The target is an HTH hxlR-type domain-containing protein from Streptomycetaceae.

Target sequence: MEVISGKWKVLVLWALRDQARRFGDLRRQVPGVSEKVLIQQLRELEADGIVLRETYDEAPLRVEYSLTEDGLALELALRPLGAWGRGRLPVQASDAS

Starting binder sequence: MSDSDEELIEEIIEAYKIFAKPSEYFKEYIKEKAKKGASLEEVKKLLRIKKILKEIFEEFVYSLLEEFEN

Predicted starting complex, target first:
């Protein structure tokens, strides 16, 4: 039986939807994820051709993650599901404003 | 059958309706890639990505069932 662990992938895709991000920035955009889990999720997404890891030959070396064309297509396909799920979840009290 | 069970079933049905469009969109995306000459390896990766989309959807549905059980 396969364990479905897509919640971190959805959050990663969302965080990368409109810009490349360094690992530390990406981790801040995915609250609650451990460093070990985020590294593993990014490896899987890269292997599946969803995320691109780019290394810029600078001093110091800069590494960024972004969505591939296929990754963006997947993220766009998931947006209606995210909107539907957001409507089903409790809204924070401050939304009364 | 109770009213709360009926509401859950209706929500699950609505979730499947919402999922149909994203699934069809990605199917069309794969077809366009194949028309442009995607290799077999590329098509296999796209089919895996489509499977990931389905798994994410099923995870959401399963979460709804767990909430109603509690």
């Amino acid at each position: 039986m396969e364990v479905i662990s897509g919640k971190w992938k959805v959050l990663v895709l969302w965080a990368l939807r409109d810009q490349a991000r360094r690992f530390g920035d990406l981790r801040r955009q995915v609250p609650g994820v451990s460093e070990k889990v985020l590294i593993q999720q990014l490896r899987e997404l890269e292997a599946d051709g969803i995320v691109l890891r780019e290394t810029y030959d600078e001093a110091p070396l800069r590494v960024e993650y972004s969505l591939t064309e296929d990754g963006l297509a997947l993220e766009l396909a998931l947006r209606p599901l995210g909107a539907w799920g957001r409507g089903r979840l409790p809204v924070q009290a401050s939304d009364a404003s | 059958m109770s009213d709360s069970d009926e509401e859950l079933i209706e929500e699950i049905i609505e979730a499947y309706k919402i999922f149909a469009k994203p699934s069809e969109y990605f199917k069309e995306y794969i077809k366009e890639k194949a028309k442009k000459g995607a290799s077999l390896e590329e098509v296999k990766k796209l089919l895996r990505i489509k499977k990931i989309l389905k798994e994410i959807f099923e995870e959401f549905v399963y979460s709804l069932l767990e909430e109603f059980e509690n």

All structures and effects described here are model-based predictions, and none has been tested by experiment.

When E11L+F19Y is introduced into the starting design, predicted binding to the target improves. In the binder's first helix, Glu11 forms a salt bridge with target Arg88, whereas Leu11 gives up that pairing and lies against target Trp84. Neither Phe19 nor Tyr19 makes steady contact with the target. A hydrophobic side chain on the tryptophan ring may be worth more than an exposed charge pair, although the variant does not separate the swaps. Both are carried forward.

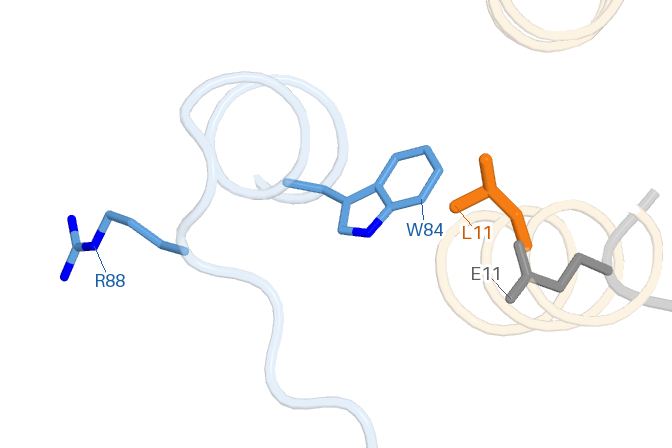
The E11L swap beside target Trp84 and Arg88, with the old side chain in gray, the new one in orange and target residues in blue. Throughout, dashed lines are the polar contacts of just the one model drawn; the text follows the consensus of the predictions, so the two can differ.

I56V: a worse binder, by prediction. Ile56, in the binder's second helix, packs against target Val10 and Leu78. Valine keeps these partners and also touches Gly6, but elsewhere binder Tyr29 loses its hydrogen bond to the backbone of target Glu69, and binder Leu53 leaves target Leu74. The shorter side chain may fill this nonpolar site less well and let the binder shift. Ile56 stays.

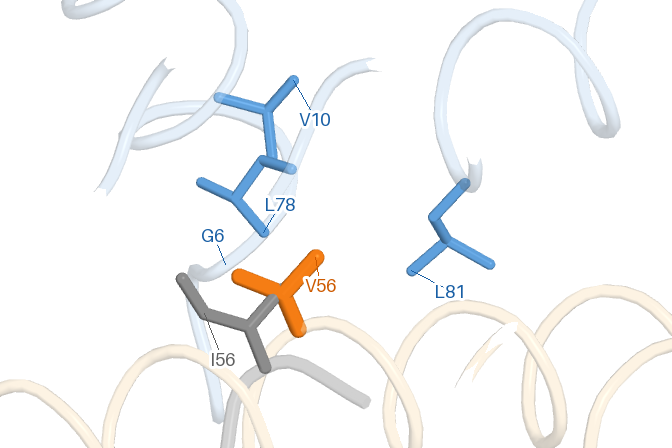
The I56V swap with target Gly6, Val10, Leu78 and Leu81.

F26E+L40E renders the binder far less potent at binding the target in the model, and no reliable bound arrangement emerges. Binder Phe26, in the first helix, normally rests on target Ala73 and Leu74, while binder Leu40 has no steady target contact. A carboxylate is probably ill suited to that nonpolar patch, especially near target Asp70, but L40E could also disturb the binder's own fold. Neither swap is kept.

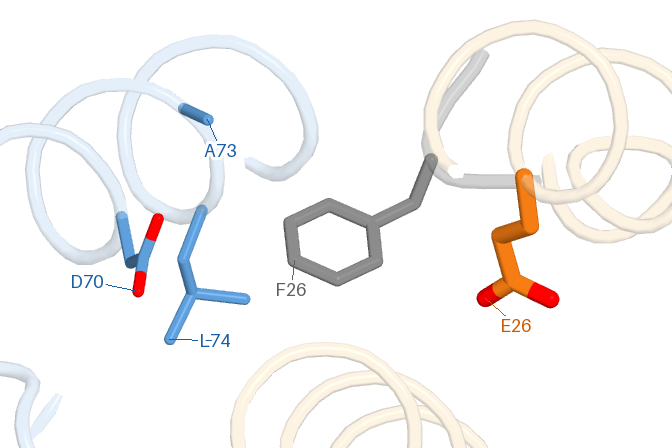
The F26E swap, overlaid on the earlier design's pose, with target Asp70, Ala73 and Leu74.

As a result of R48K+I56V+E67Y, predicted affinity toward the target is lost. All three swaps lie in the second helix. Lys48 preserves the salt bridge that binder Arg48 makes with target Asp48, and Val56 again touches target Gly6, Val10 and Leu78. Tyr67 reaches target Pro90, where Glu67 had no steady partner. Binder Phe60 and Leu64 also pick up target Leu89, so the added contacts do not explain the decline. I56V, unfavorable alone, is a plausible cause, and the variant is set aside.

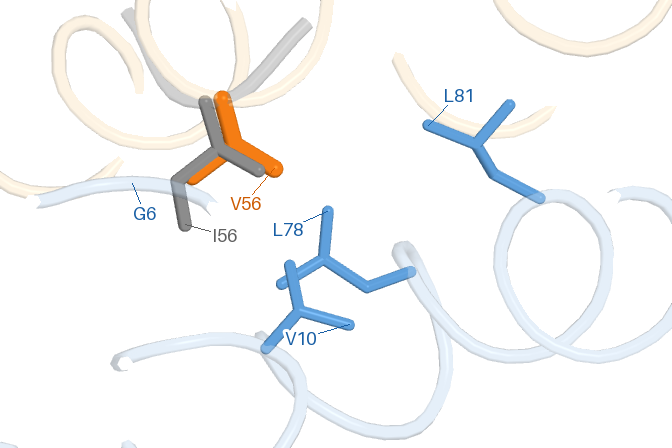
The I56V swap in this variant, with target Gly6, Val10, Leu78 and Leu81.

When I49M+L64W is introduced into the best design so far, predicted binding is weakened and the binder's placement becomes uncertain. In the second helix, Ile49 ordinarily fits against target Ile50, Asp70 and Leu74, and Leu64 against target Trp84. Flexible methionine may replace the branched isoleucine poorly, or tryptophan may be too bulky at position 64. The variant cannot distinguish these possibilities and is dropped.

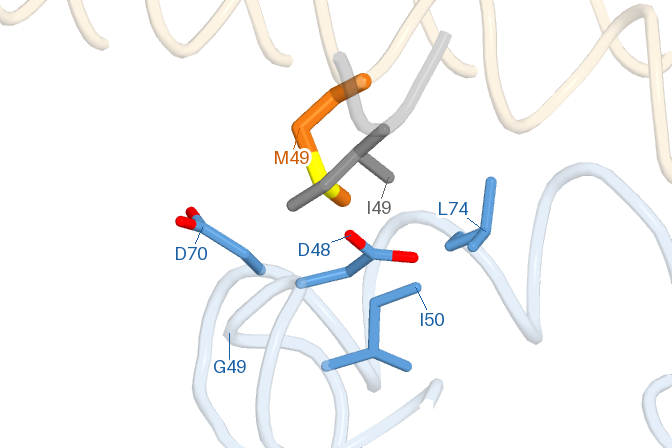
The I49M swap with target Asp48, Gly49, Ile50, Asp70 and Leu74.

I18A: essentially no change in predicted binding. Ile18, in the binder's first helix, packs against target Pro80 and Trp84, whereas alanine only grazes target Leu81. Losing this packing costs surprisingly little, which suggests that a residue can sit in the interface without contributing much to it. With no clear gain, Ile18 is retained.

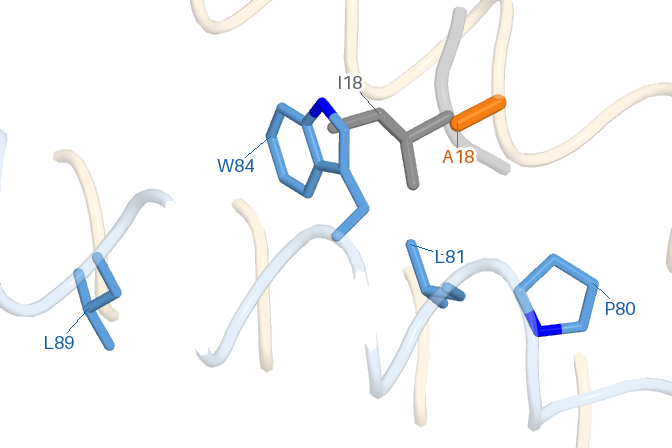
The I18A swap with target Pro80, Leu81, Trp84 and Leu89.

I18L+L46M renders the binder much less potent in the prediction, leaving it without a well-defined position on the target. The swaps alter the side chains that meet target Pro80 and Trp84 (binder Ile18) and target Asp70 (binder Leu46, in the second helix). Since alanine is tolerated at position 18, simple loss of the isoleucine's contacts is an unlikely explanation. Leucine's different shape may interfere, or Met46 may be responsible. Both swaps are discarded despite their conservative chemistry.

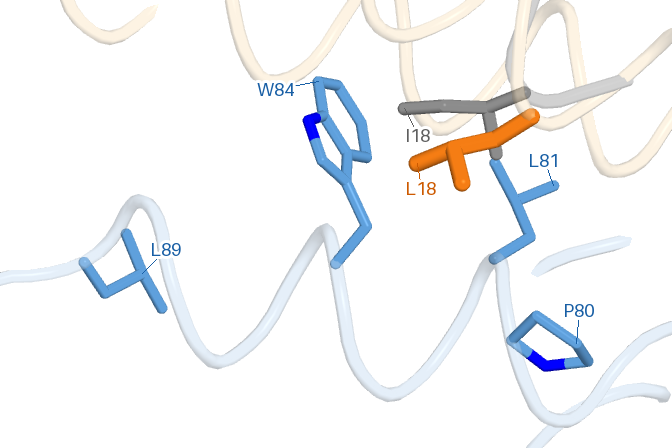
The I18L swap with target Pro80, Leu81, Trp84 and Leu89.

As a result of F26Y, computed affinity toward the target falls. Binder Tyr26 keeps the phenylalanine's packing on target Ala73 and Leu74 and adds a hydrogen bond to the backbone of target Asp70. Binder Arg48 and Glu59 also gain packing, so the contacts alone do not account for the result. One possibility is that burying the hydroxyl costs more than its hydrogen bond returns. Phe26 stays.

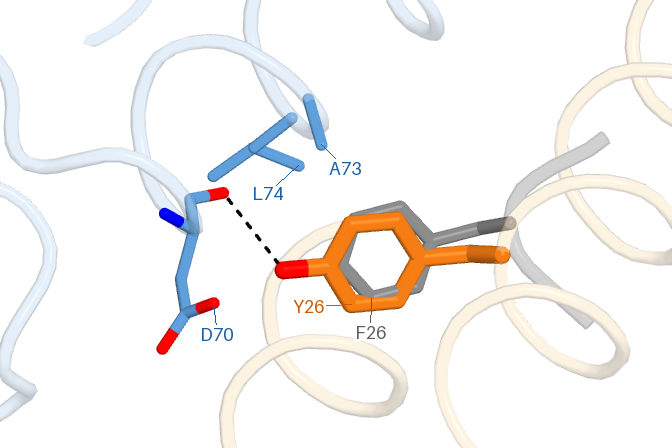
The F26Y swap with target Asp70, Ala73 and Leu74.

When L11D+F26L+R48K is introduced, predicted binding is greatly weakened, and the complex cannot be modelled with confidence. Asp11 puts a short, charged side chain where leucine covered target Trp84, and Leu26 removes the aromatic ring from target Ala73 and Leu74. Lys48 retained the salt bridge to target Asp48 in an earlier variant, so the other swaps seem likelier causes, though neither is isolated. None is carried forward.

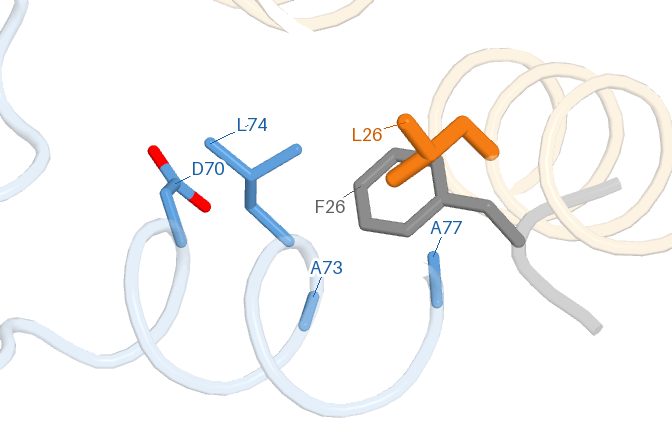
The F26L swap with target Asp70, Ala73, Leu74 and Ala77.

I18W+Y25R+E59I: a far worse binder in the model, with no dependable binding geometry. Trp18 adds considerable bulk where isoleucine met target Pro80 and Trp84, and Arg25 replaces a ring lying on target Ala73 and Ala77 with a charged chain. In the binder's second helix, Glu59 hydrogen-bonds to target Ser5 and the backbone of Gly6, which an isoleucine side chain cannot do. Any of these changes could contribute, and all are rejected.

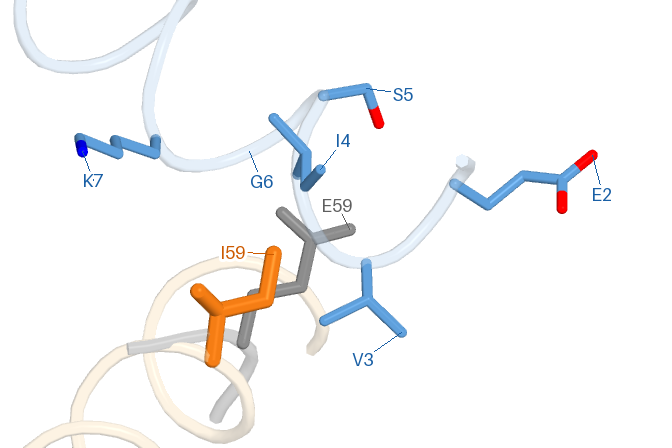
The E59I swap with target Glu2, Val3, Ile4, Ser5, Gly6 and Lys7.

E14Y renders the binder neither more nor less potent in the prediction. Glu14, in the first helix, makes only glancing contact with target Trp84, while Tyr14 packs against it. The added aromatic contact brings no clear benefit, perhaps because binder Leu11, Ala15 and Ile18 already cover much of the tryptophan. Glu14 remains.

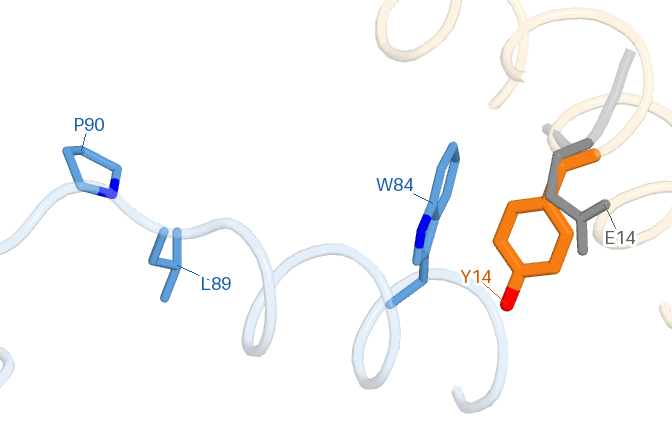
The E14Y swap with target Trp84, Leu89 and Pro90.

As a result of A15S+K33R+L46Y, predicted affinity drops sharply, and the model finds no convincing bound state. Ser15 brings a hydroxyl to the spot where alanine touches target Trp84. Binder Lys33, in the first helix, forms salt bridges with target Glu69 and Asp70, and arginine keeps the charge but changes its geometry. Tyr46 is larger than the leucine that meets the same Asp70. Crowding around this acidic patch and added polarity beside Trp84 are both possible causes. The variant is not kept.

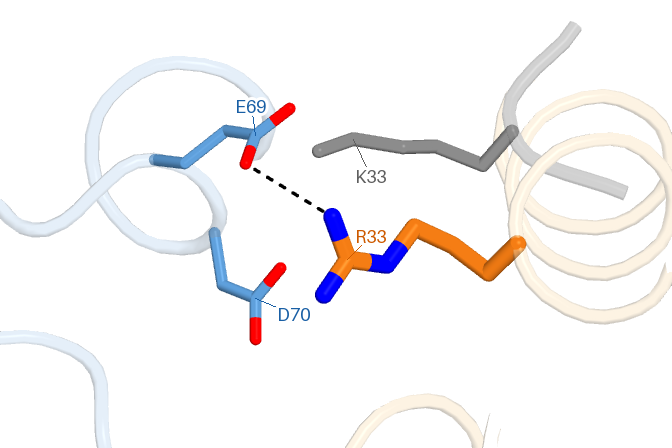
The K33R swap with target Glu69 and Asp70.

When L11A+I49T+E59Y is introduced, modelled binding is again greatly weakened, with the binder's position unresolved. Ala11 offers less surface to target Trp84, and Thr49 is smaller and more polar than the isoleucine against target Ile50, Asp70 and Leu74. Tyr59 removes the carboxylate that bonds to target Ser5 and Gly6. Separate parts of the interface change at once, so no single swap can be blamed, and none is adopted.

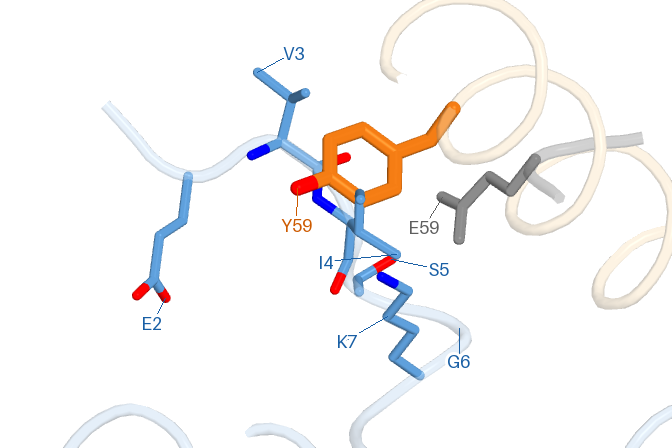
The E59Y swap, overlaid on the earlier design's pose, with target Glu2, Val3, Ile4, Ser5, Gly6 and Lys7.

K21E+P22S+E67Y: a better binder, as computed. In the first helix, Pro22 only packs on target Ala77, whereas Ser22 hydrogen-bonds to its backbone. Removing proline may also relax the helix, and indeed binder Leu11, Tyr25 and Phe26 gain contacts with target Arg88, Leu76 and Ala77, respectively, although binder Leu53 leaves Ala77. Position 21 has no steady target contact as either lysine or glutamate. Tyr67 again meets target Pro90, as it did in a less favorable variant. Ser22 is an appealing explanation but is not tested alone, and all three swaps are carried forward.

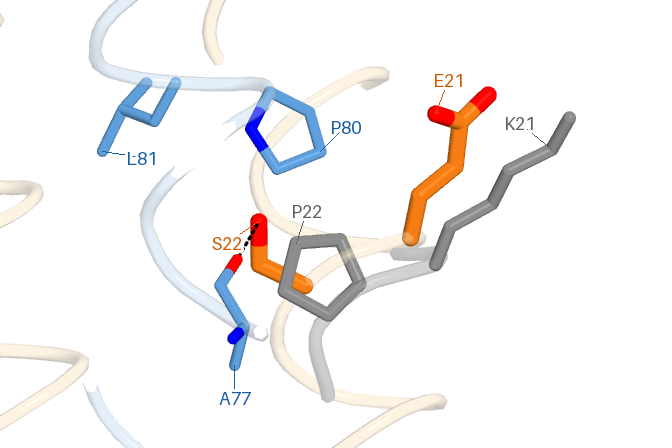
The P22S and K21E swaps with target Ala77, Pro80 and Leu81.

F26I renders the binder less potent at binding the target, according to the model. Binder Phe26 now spans target Ala73, Leu74 and Ala77, but isoleucine reaches only Ala77. Despite some new packing nearby, binder Lys33 and Leu46 both lose their hold on target Asp70. Together with the tyrosine result, this suggests that the site prefers the reach of a ring without a polar tip. Phe26 is retained.

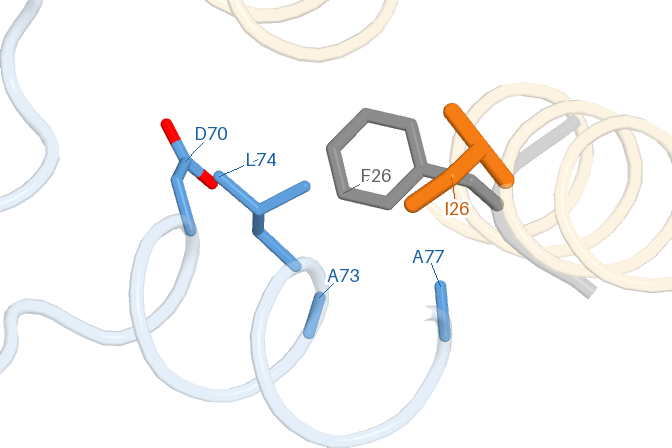
The F26I swap with target Asp70, Ala73, Leu74 and Ala77.

As a result of A15V, predicted affinity toward the target is gained. Binder Val15 packs on target Trp84 just as alanine does, but its additional methyl groups probably fill the space beside the ring more completely. Neighboring contacts adjust, with binder Leu53 regaining target Ala77 as Phe26 releases it, and binder Leu64 moving off Trp84. This swap is made alone, so the gain can be assigned to it, and it is kept.

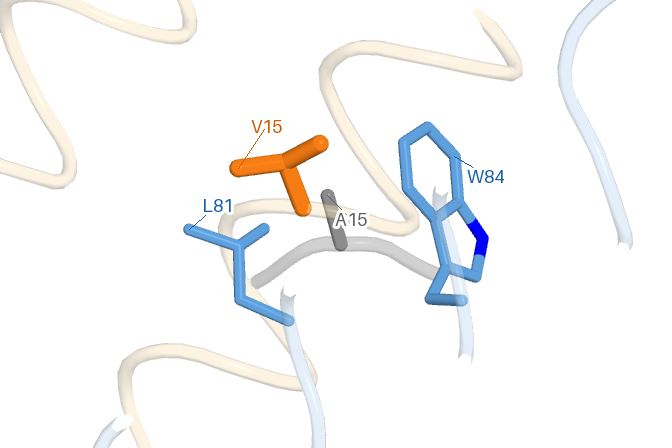
The A15V swap with target Leu81 and Trp84.

When I18A is introduced into the best design so far, predicted binding is left essentially unchanged. Binder Ile18 here contacts target Pro80, Leu81 and Trp84, and alanine keeps Pro80 and Leu81. Binder Tyr19 and Glu21 move onto Leu81 and Pro80, respectively, which may offset the lost Trp84 contact and the loosened packing of binder Leu53 and Phe57. Position 18 again tolerates a small side chain, but the swap is not adopted.

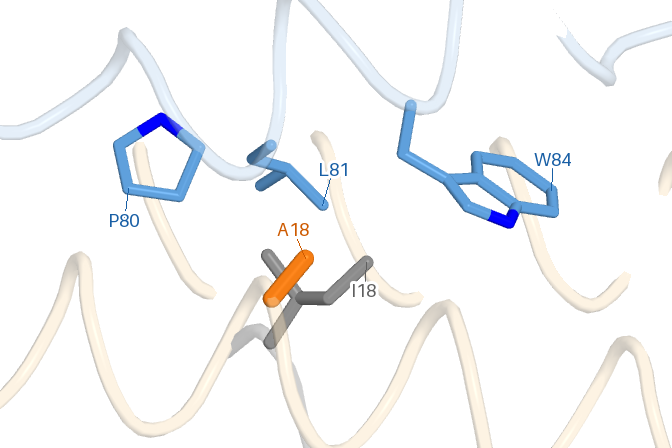
The I18A swap with target Pro80, Leu81 and Trp84.

The best design overall carries E11L+A15V+F19Y+K21E+P22S+E67Y. It is predicted to bind far better than the starting design, and its interface is modelled with confidence.

Final binder sequence: MSDSDEELIELIIEVYKIYAESSEYFKEYIKEKAKKGASLEEVKKLLRIKKILKEIFEEFVYSLLEYFEN

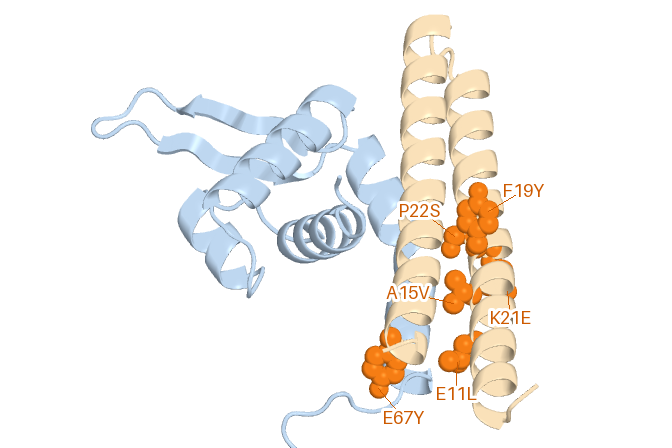
The final complex, with the target in pale blue, the binder in pale orange and side chains that differ from the start as orange spheres.

For this target, the predictions favor a binder whose two helices cover the nonpolar surface running from Ala73 to Trp84, along with Val10 and Ile50. Target Trp84 suits aliphatic neighbors, most clearly valine at binder position 15 and probably leucine at 11, while binder Glu14 can pair with target Arg88. Position 26 favors phenylalanine against target Ala73 and Leu74, and position 56 favors isoleucine against Val10 and Leu78. Binder Tyr25, Ile49, Leu53, Phe57 and Phe60 complete the hydrophobic face, although none is tested individually. Position 18 accepts either isoleucine or alanine.

Around this face, the favored design has polar partners: Ser22 for the backbone of target Ala77, Tyr29 and Lys33 for target Glu69 and Asp70, and Glu59 for target Ser5 and Gly6. The predictions argue against shortening Ile56 and against replacing Phe26, even with tyrosine. With less certainty, because the swaps come in combination, they also discourage placing charged or polar groups on the nonpolar face, enlarging position 18, changing Leu46 or removing the Glu59 carboxylate. An added contact does not by itself improve predicted binding, as Tyr14 and Tyr26 illustrate.